Scientist: The residue that stands out at this site is a glutamine, set on a helical surface with tyrosines close by. The target is a DUF1722 domain-containing protein from Streptococcus: MVEKSIKKQAEELWARYKYEVLSQSPKIYLEIRQYLKSDVVDLSEVHRLIEQARGMEENRQYVYTAMQHMWGYFKKVARPEEKRDFLFRLEQYAAGSVDKGTLIKALQDLLKHYPNTYLSNTSILKEDDE

The binder is a nanobody, numbered sequentially along its chain, and it starts as: DVQLQESGGGSVQAGGSLTLSCTASGLSGIPLTSGWYRQAPGKERELIATIFRLGTTTYKDSVQGRFIITRDNTGDNTKSTVTLQMNRLKPEDTAVYYCNTLGPDTLRETWGQGTRVTVSS

Computed backbone of the complex, before any changes:
């Protein structure tokens, strides 16, 4: 059995939750990134910061920026109509015409069509939303 | 580094108009969002208007139809001026007004220092 270092475990936890955190708080997102630059980290501190972000009320500006950021993984492979459709939904979200679930579904559909192992495990795009 | 300069505050009688201006410099592109917040004495700071990267604008209900947010960028996108036109002002609009930006490259919020608006009856 290979024992992972605490630093490695914290980085894996972060990789899973970073876009969910970004969608809730760019401030906490940057705070965790800075914390993880240390040689020695506390896994419970990373958990605490993630849960702090997850407990915040939805902020339309922050959700918008996170969804646009994740779209960046698809923009070179997506067809022109898929790009047009996603950007239209993004502006609908900004205007309050659709909820963030609509954007999450759109990204999930893109991920099914254009698999990306980096995004397939991200918490914000998990299909088994519990 | 992104720096914000706010201007346009002051005193006005109810029913009057003011224009607030916020110039962001040091940009590497159009901000993902820009917005205006306000904080009345003894109250929480509240978001009142947003302009998103692709041009969508949104407003808090209490200012909808009276306030207009617009944006004008330099051709090289190193400067962006966001303007809040405030019409039909009411005493309840009295507050310190703050602009902010969320930049595309750093994901940091940058805040202005605040400009006071006083609306007398």
């Amino acid at each position: 059995m290979v024992e992972k270092s605490i630093k490695k475990q914290a980085e894996e936890l972060w990789a899973r939750y970073k876009y969910e955190v970004l969608s809730q708080s760019p401030k906490i997102y940057l705070e965790i990134r800075q914390y993880l630059k240390s040689d020695v980290v506390d896994l419970s501190e990373v958990h605490r910061l993630i849960e702090q972000a997850r407990g915040m009320e939805e902020n339309r500006q922050y959700v918008y920026t996170a969804m646009q950021h994740m779209w960046g993984y698809f923009k070179k492979v997506a067809r022109p109509e898929e790009k047009r459709d996603f950007l239209f939904r993004l502006e609908q979200y900004a205007a309050g015409s659709v909820d963030k679930g609509t954007l999450i579904k759109a990204l999930q559909d893109l991920l099914k069509h254009y698999p990306n192992t980096y995004l397939s495990n991200t918490s914000i795009l998990k299909e088994d939303d519990e | 580094d992104v720096q914000l300069q706010e201007s346009g505050g002051g005193s006005v009688q109810a029913g009057g108009s003011l224009t607030l201006s916020c110039t962001a410099s040091g940009l590497s592109g159009i901000p993902l969002t820009s917005g205006w917040y306000r904080q009345a004495p003894g109250k929480e700071r509240e978001l009142i208007a947003t302009i998103f990267r692709l041009g969508t604008t949104t407003y808090k209900d209490s200012v909808q139809g009276r306030f207009i947010i617009t944006r004008d960028n330099t051709g090289d996108n190193t400067k962006s001026t966001v303007t809040l036109q405030m019409n039909r002002l009411k005493p309840e609009d009295t507050a310190v007004y703050y602009c902010n930006t969320l930049g595309p490259d750093t994901l940091r919020e940058t805040w202005g220092q605040g400009t006071r608006v006083t609306v007398s009856s």

How do the two meet?

Colleague: The structures and binding effects here are all computed, not measured, and may be mistaken. That glutamine is the target's Q61. The binder's Y37 hydrogen-bonds to it, and T33, L47 and T50 lie against it. CDR2 covers the target's R60, Y64 and the stretch from L87 to A95, while CDR3 reaches L22, P26, Y29, L30, Y62 and T65.

Scientist: Rate E109T in CDR3: does it help, hurt or make no difference?

Colleague: It is predicted to be neutral. The glutamate rests against the target's Y62 and hydrogen-bonds to it, whereas the shorter threonine makes no lasting contact. That bond apparently adds little, perhaps because water serves either partner about as well. The starting design remains the incumbent.

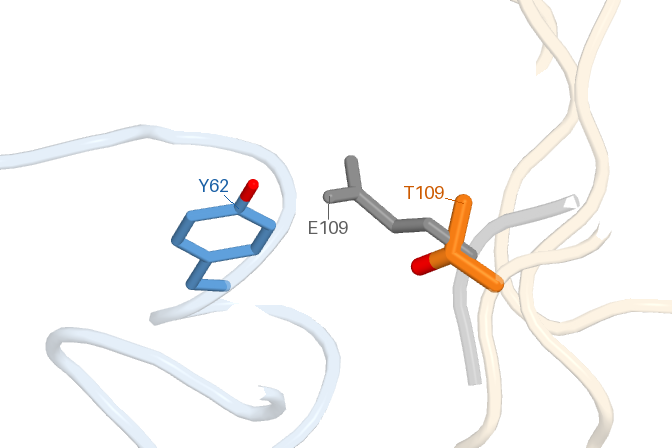
E109T near the target's Y62, with the old side chain gray, the new one orange and target residues blue. Dashes in these pictures mark polar contacts in a single prediction; the description keeps to bonds found in a majority of the models.

Scientist: Estimate whether F52M, in CDR2, improves, impairs or maintains binding.

Colleague: It likely impairs it badly. Methionine touches the same target residues as phenylalanine: R60, Y64 and A94. The binder's N100 gains a hydrogen bond to Q61, while T50 loses contact with it. I infer that a flexible chain cannot replace the broad, rigid face of a ring here. F52 stays.

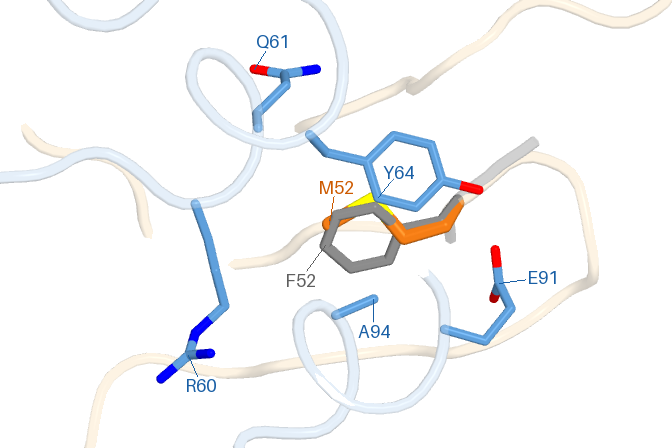
F52M with the target's R60, Q61, Y64, E91 and A94.

Scientist: Rank F52T against the incumbent. Which binds more strongly?

Colleague: The incumbent, by a wide predicted margin. The variant has no reliable docked arrangement, so I cannot describe its contacts. A small, polar threonine presumably leaves much of the space among R60, Y64 and A94 unfilled.

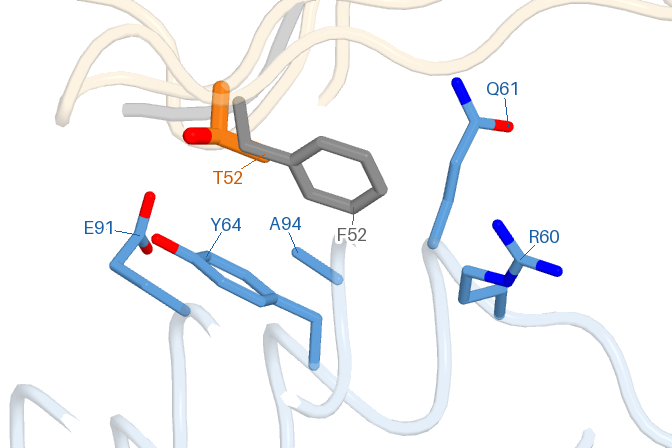
F52T overlaid on the earlier design's pose, with the target's R60, Q61, Y64, E91 and A94.

Scientist: After L54G, also in CDR2, how well does the nanobody bind?

Colleague: Probably better than before. Leucine leans on the target's L87 and E91. Glycine gives up that packing, but its backbone hydrogen-bonds to Y64 and E91. Having no side chain may let the loop bend and approach closely enough to form those bonds. This variant becomes the incumbent.

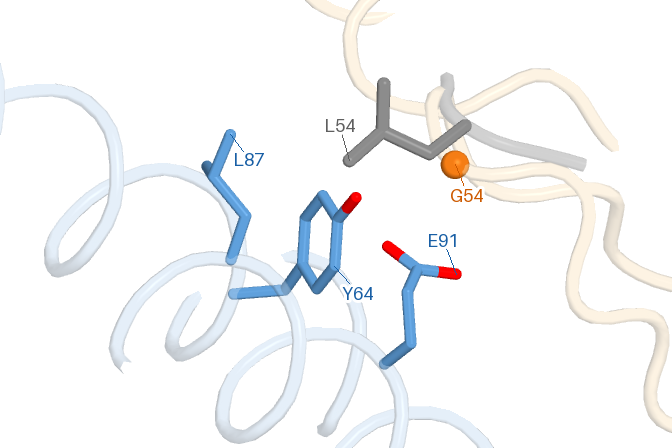
L54G with the target's Y64, L87 and E91.

Scientist: Assess whether T50L, in the same loop, damages binding.

Colleague: It does, severely, in the prediction. Leucine still touches the target's Q61, as threonine does, and the binder's T33 and N100 even gain hydrogen bonds to that glutamine. The contacts alone don't explain the loss. Extra bulk or the missing hydroxyl may matter beside a polar amide. T50 is kept.

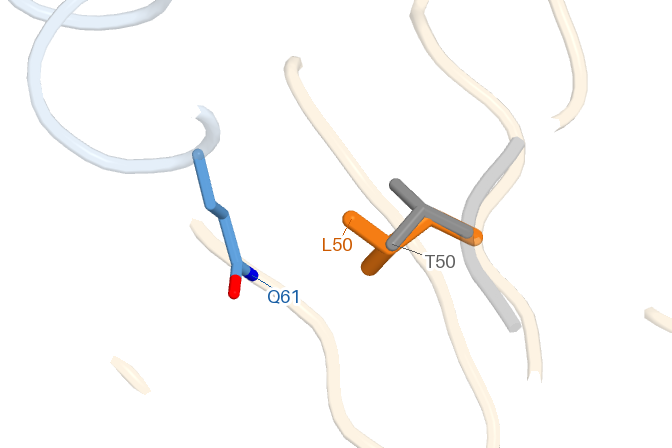
T50L beside the target's Q61.

Scientist: Does F52V help, hurt or leave things level?

Colleague: It is expected to hurt greatly. The ring's contacts with the target's R60, Y64 and A94 give way to a complex that cannot be modelled with confidence. Valine is hydrophobic but short, so hydrophobicity alone seems insufficient here. The incumbent stands.

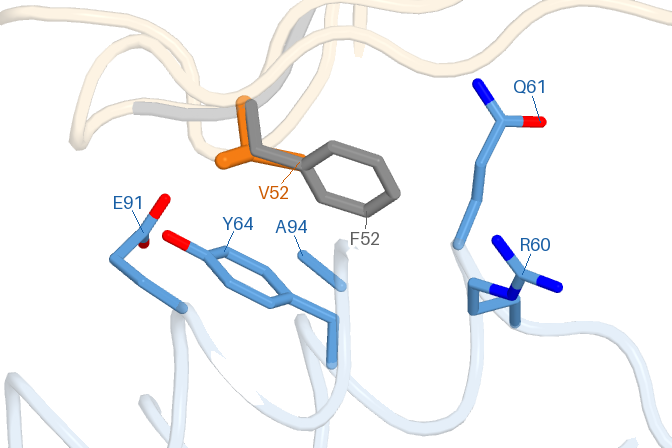
F52V overlaid on the earlier design's pose, with the target's R60, Q61, Y64, E91 and A94.

Scientist: What is your estimate for L102I, in CDR3?

Colleague: It likely maintains binding. Both isomers sit against the target's Y62 and T65, which suggests that this patch is indifferent to where the side chain branches. With nothing gained, leucine stays.

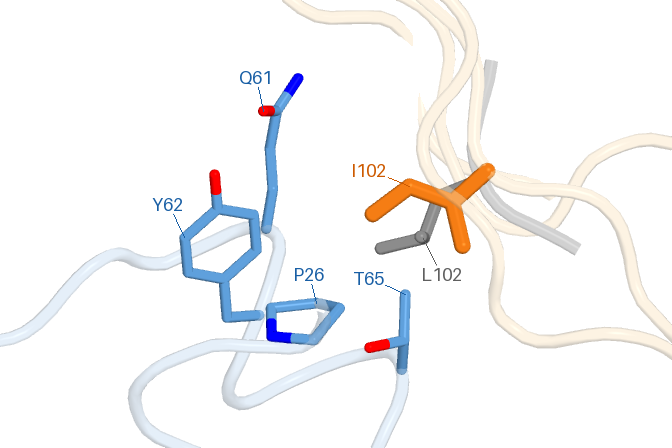
L102I with the target's P26, Q61, Y62 and T65.

Scientist: Which binds more strongly, the incumbent or a variant with T56V in CDR2?

Colleague: Neither; their predictions look equivalent. Valine keeps threonine's contact with the target's A94 and A95 but loses its side-chain and backbone hydrogen bonds to E91. The backbone bonds from G54 go too. New bonds link the binder's T33, Y37 and R53 to the target's Q61, N59 and Q68, respectively, and may compensate. The mutation is not carried forward.

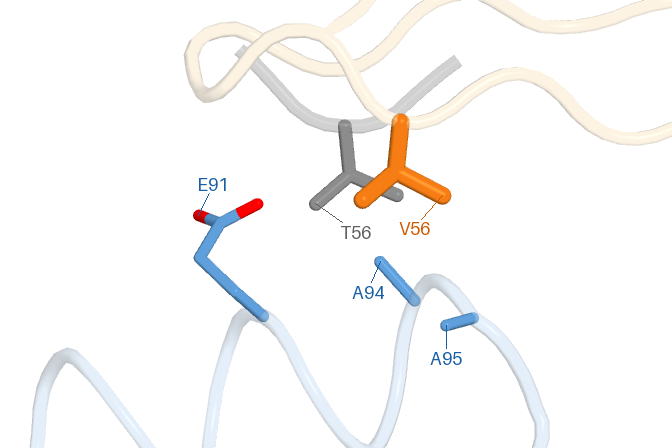
T56V with the target's E91, A94 and A95.

Scientist: How well does it bind after S34L, in CDR1?

Colleague: Probably about as well as before. Serine only grazes the target's Q61, and leucine finds no steady partner. The binder's L32 slips off T65, and Y37 loses its hydrogen bond to Q61, at little apparent cost. S34 remains.

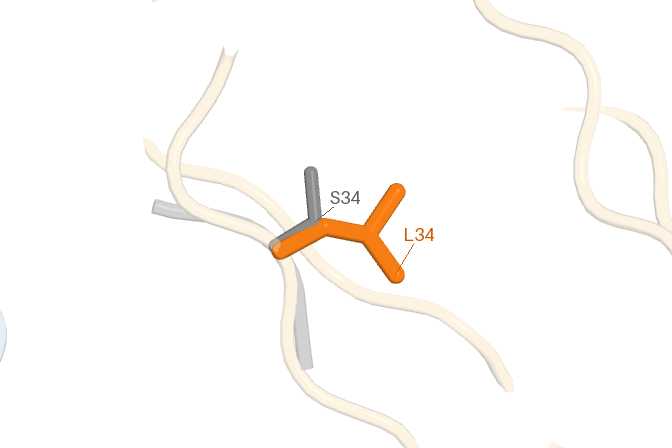
S34L, with no target residue close enough to be drawn.

Scientist: Does G54Q damage binding?

Colleague: It does; predicted binding suffers. Glutamine lies against the target's E91, but glycine's backbone bonds to Y64 and E91 disappear, as does the backbone bond from the binder's T56 to E91. New hydrogen bonds from T33 and N100 to Q61, and from Y37 to N59, don't make up the difference. As with leucine, a side chain here seems to hinder the loop's close approach. Glycine stays.

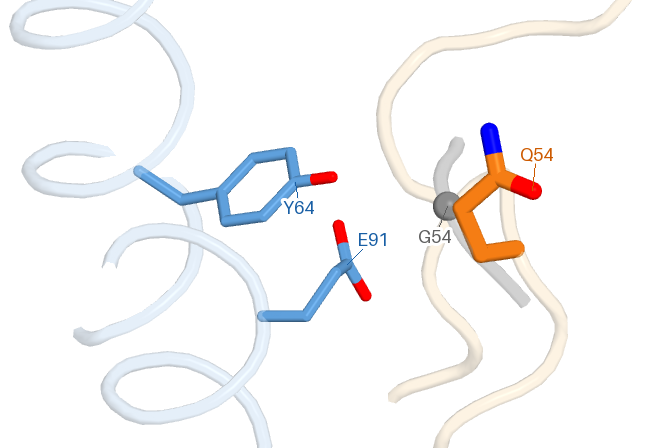
G54Q with the target's Y64 and E91.

Scientist: How would you rate T33F, in CDR1?

Colleague: It is predicted to help. In the incumbent, threonine touches only the target's Q61. Phenylalanine keeps that contact and extends to Y62, which the binder's L102 stops touching. A ring plausibly covers the glutamine and its aromatic neighbor more fully. This variant is the new incumbent.

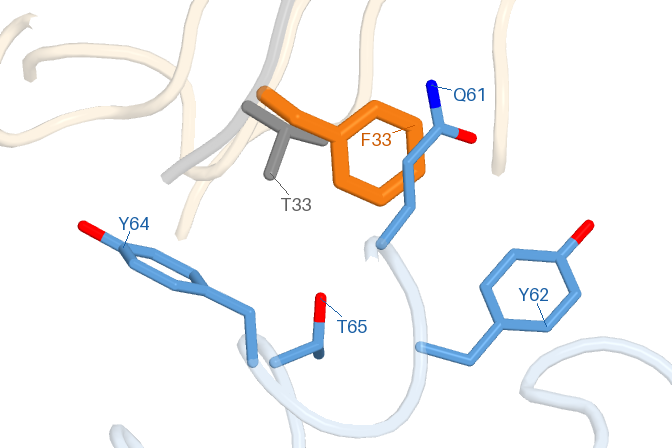
T33F with the target's Q61, Y62, Y64 and T65.

Scientist: With F33 in place, does F52V improve, impair or maintain binding?

Colleague: It likely impairs it, and heavily. F52 now touches the target's Q61 as well as R60, Y64 and A94, and with valine there is again no trustworthy pose. The ring at 33 evidently cannot stand in for the one at 52, so both stay.

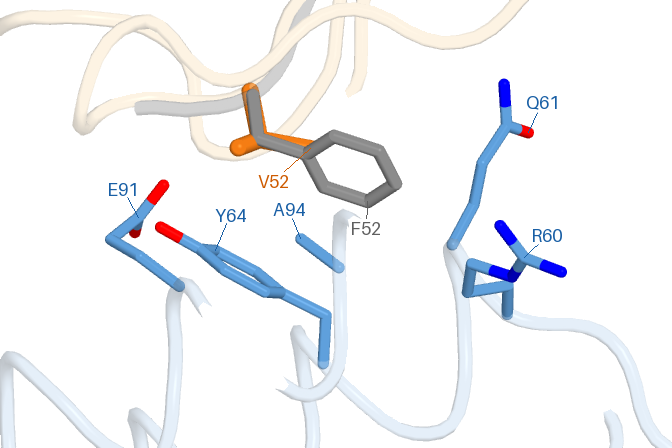
F52V overlaid on the pose of the design carrying F33, with the target's R60, Q61, Y64, E91 and A94.

Scientist: Where does T50D rank against the incumbent?

Colleague: The incumbent is predicted to bind far more strongly. Its threonine both touches and hydrogen-bonds to the target's Q61, while the aspartate variant has no dependable placement. Burying a charge there may be costly. Since leucine also fares badly, the position seems to want something small, polar and uncharged.

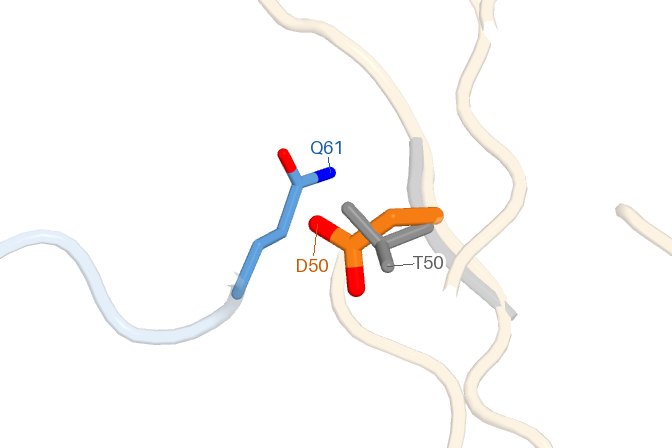
T50D overlaid on the earlier design's pose, with the target's Q61.

Scientist: And after P104Y, in CDR3, how well does it bind?

Colleague: Probably better than before. Proline merely brushes the target's H69. Tyrosine settles against Q68 and H69 and makes a backbone hydrogen bond to H69. The binder's R53 also gains contact with Q68, and L102 with P26. The larger surface and the release of proline's backbone constraint could both contribute. This becomes the incumbent.

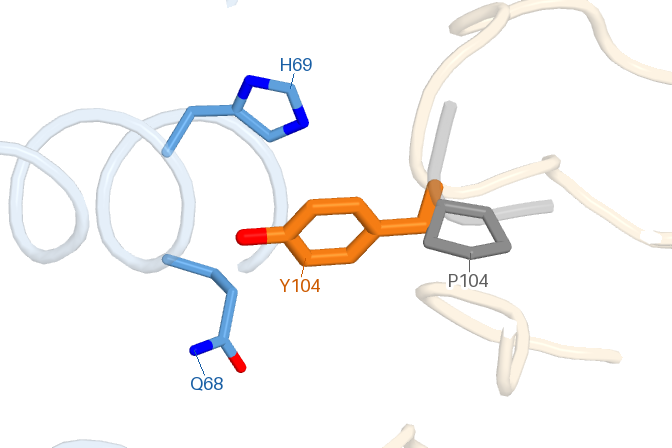
P104Y with the target's Q68 and H69.

Scientist: Assess whether R108Y, in the same loop, damages binding.

Colleague: It doesn't; computed binding is stable. Arginine and tyrosine both lie against the target's L30. That leucine presumably needs only some nonpolar surface, which either arginine's stem or a ring can supply. R108 stays.

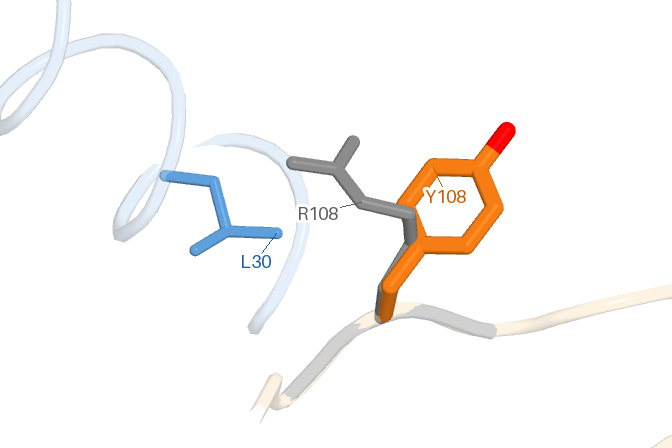
R108Y beside the target's L30.

Scientist: Which design is best overall?

Colleague: The one carrying T33F, L54G and P104Y. It is predicted to bind far better than the start, and its interface is modelled with confidence. Its sequence is: DVQLQESGGGSVQAGGSLTLSCTASGLSGIPLFSGWYRQAPGKERELIATIFRGGTTTYKDSVQGRFIITRDNTGDNTKSTVTLQMNRLKPEDTAVYYCNTLGYDTLRETWGQGTRVTVSS

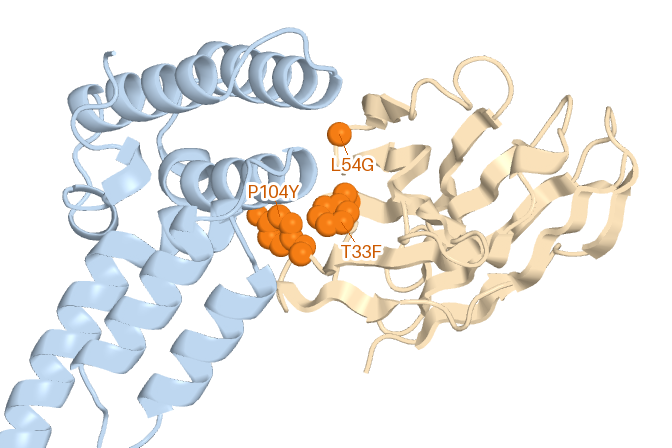
The whole final complex, with the target pale blue, the binder pale orange and side chains that differ from the start as orange spheres.

Scientist: So what does this target want from a binder?

Colleague: The predictions favor a close fit around the target's Q61 and Y64. On the binder, that means phenylalanine at 52, against R60, Q61, Y64 and A94, and the small, neutral threonine at 50, hydrogen-bonded to Q61. They favor glycine at 54, whose backbone can reach Y64, and aromatic rings at 33, over Q61 and Y62, and at 104, against Q68 and H69.

Positions 34, 56, 102, 108 and 109 each tolerate the one substitution tried, even where hydrogen bonds are lost, and extra bonds to Q61 do not guarantee a gain. What the predictions disfavor is a smaller or more flexible side chain at 52, bulk or negative charge at 50, and a long side chain at 54.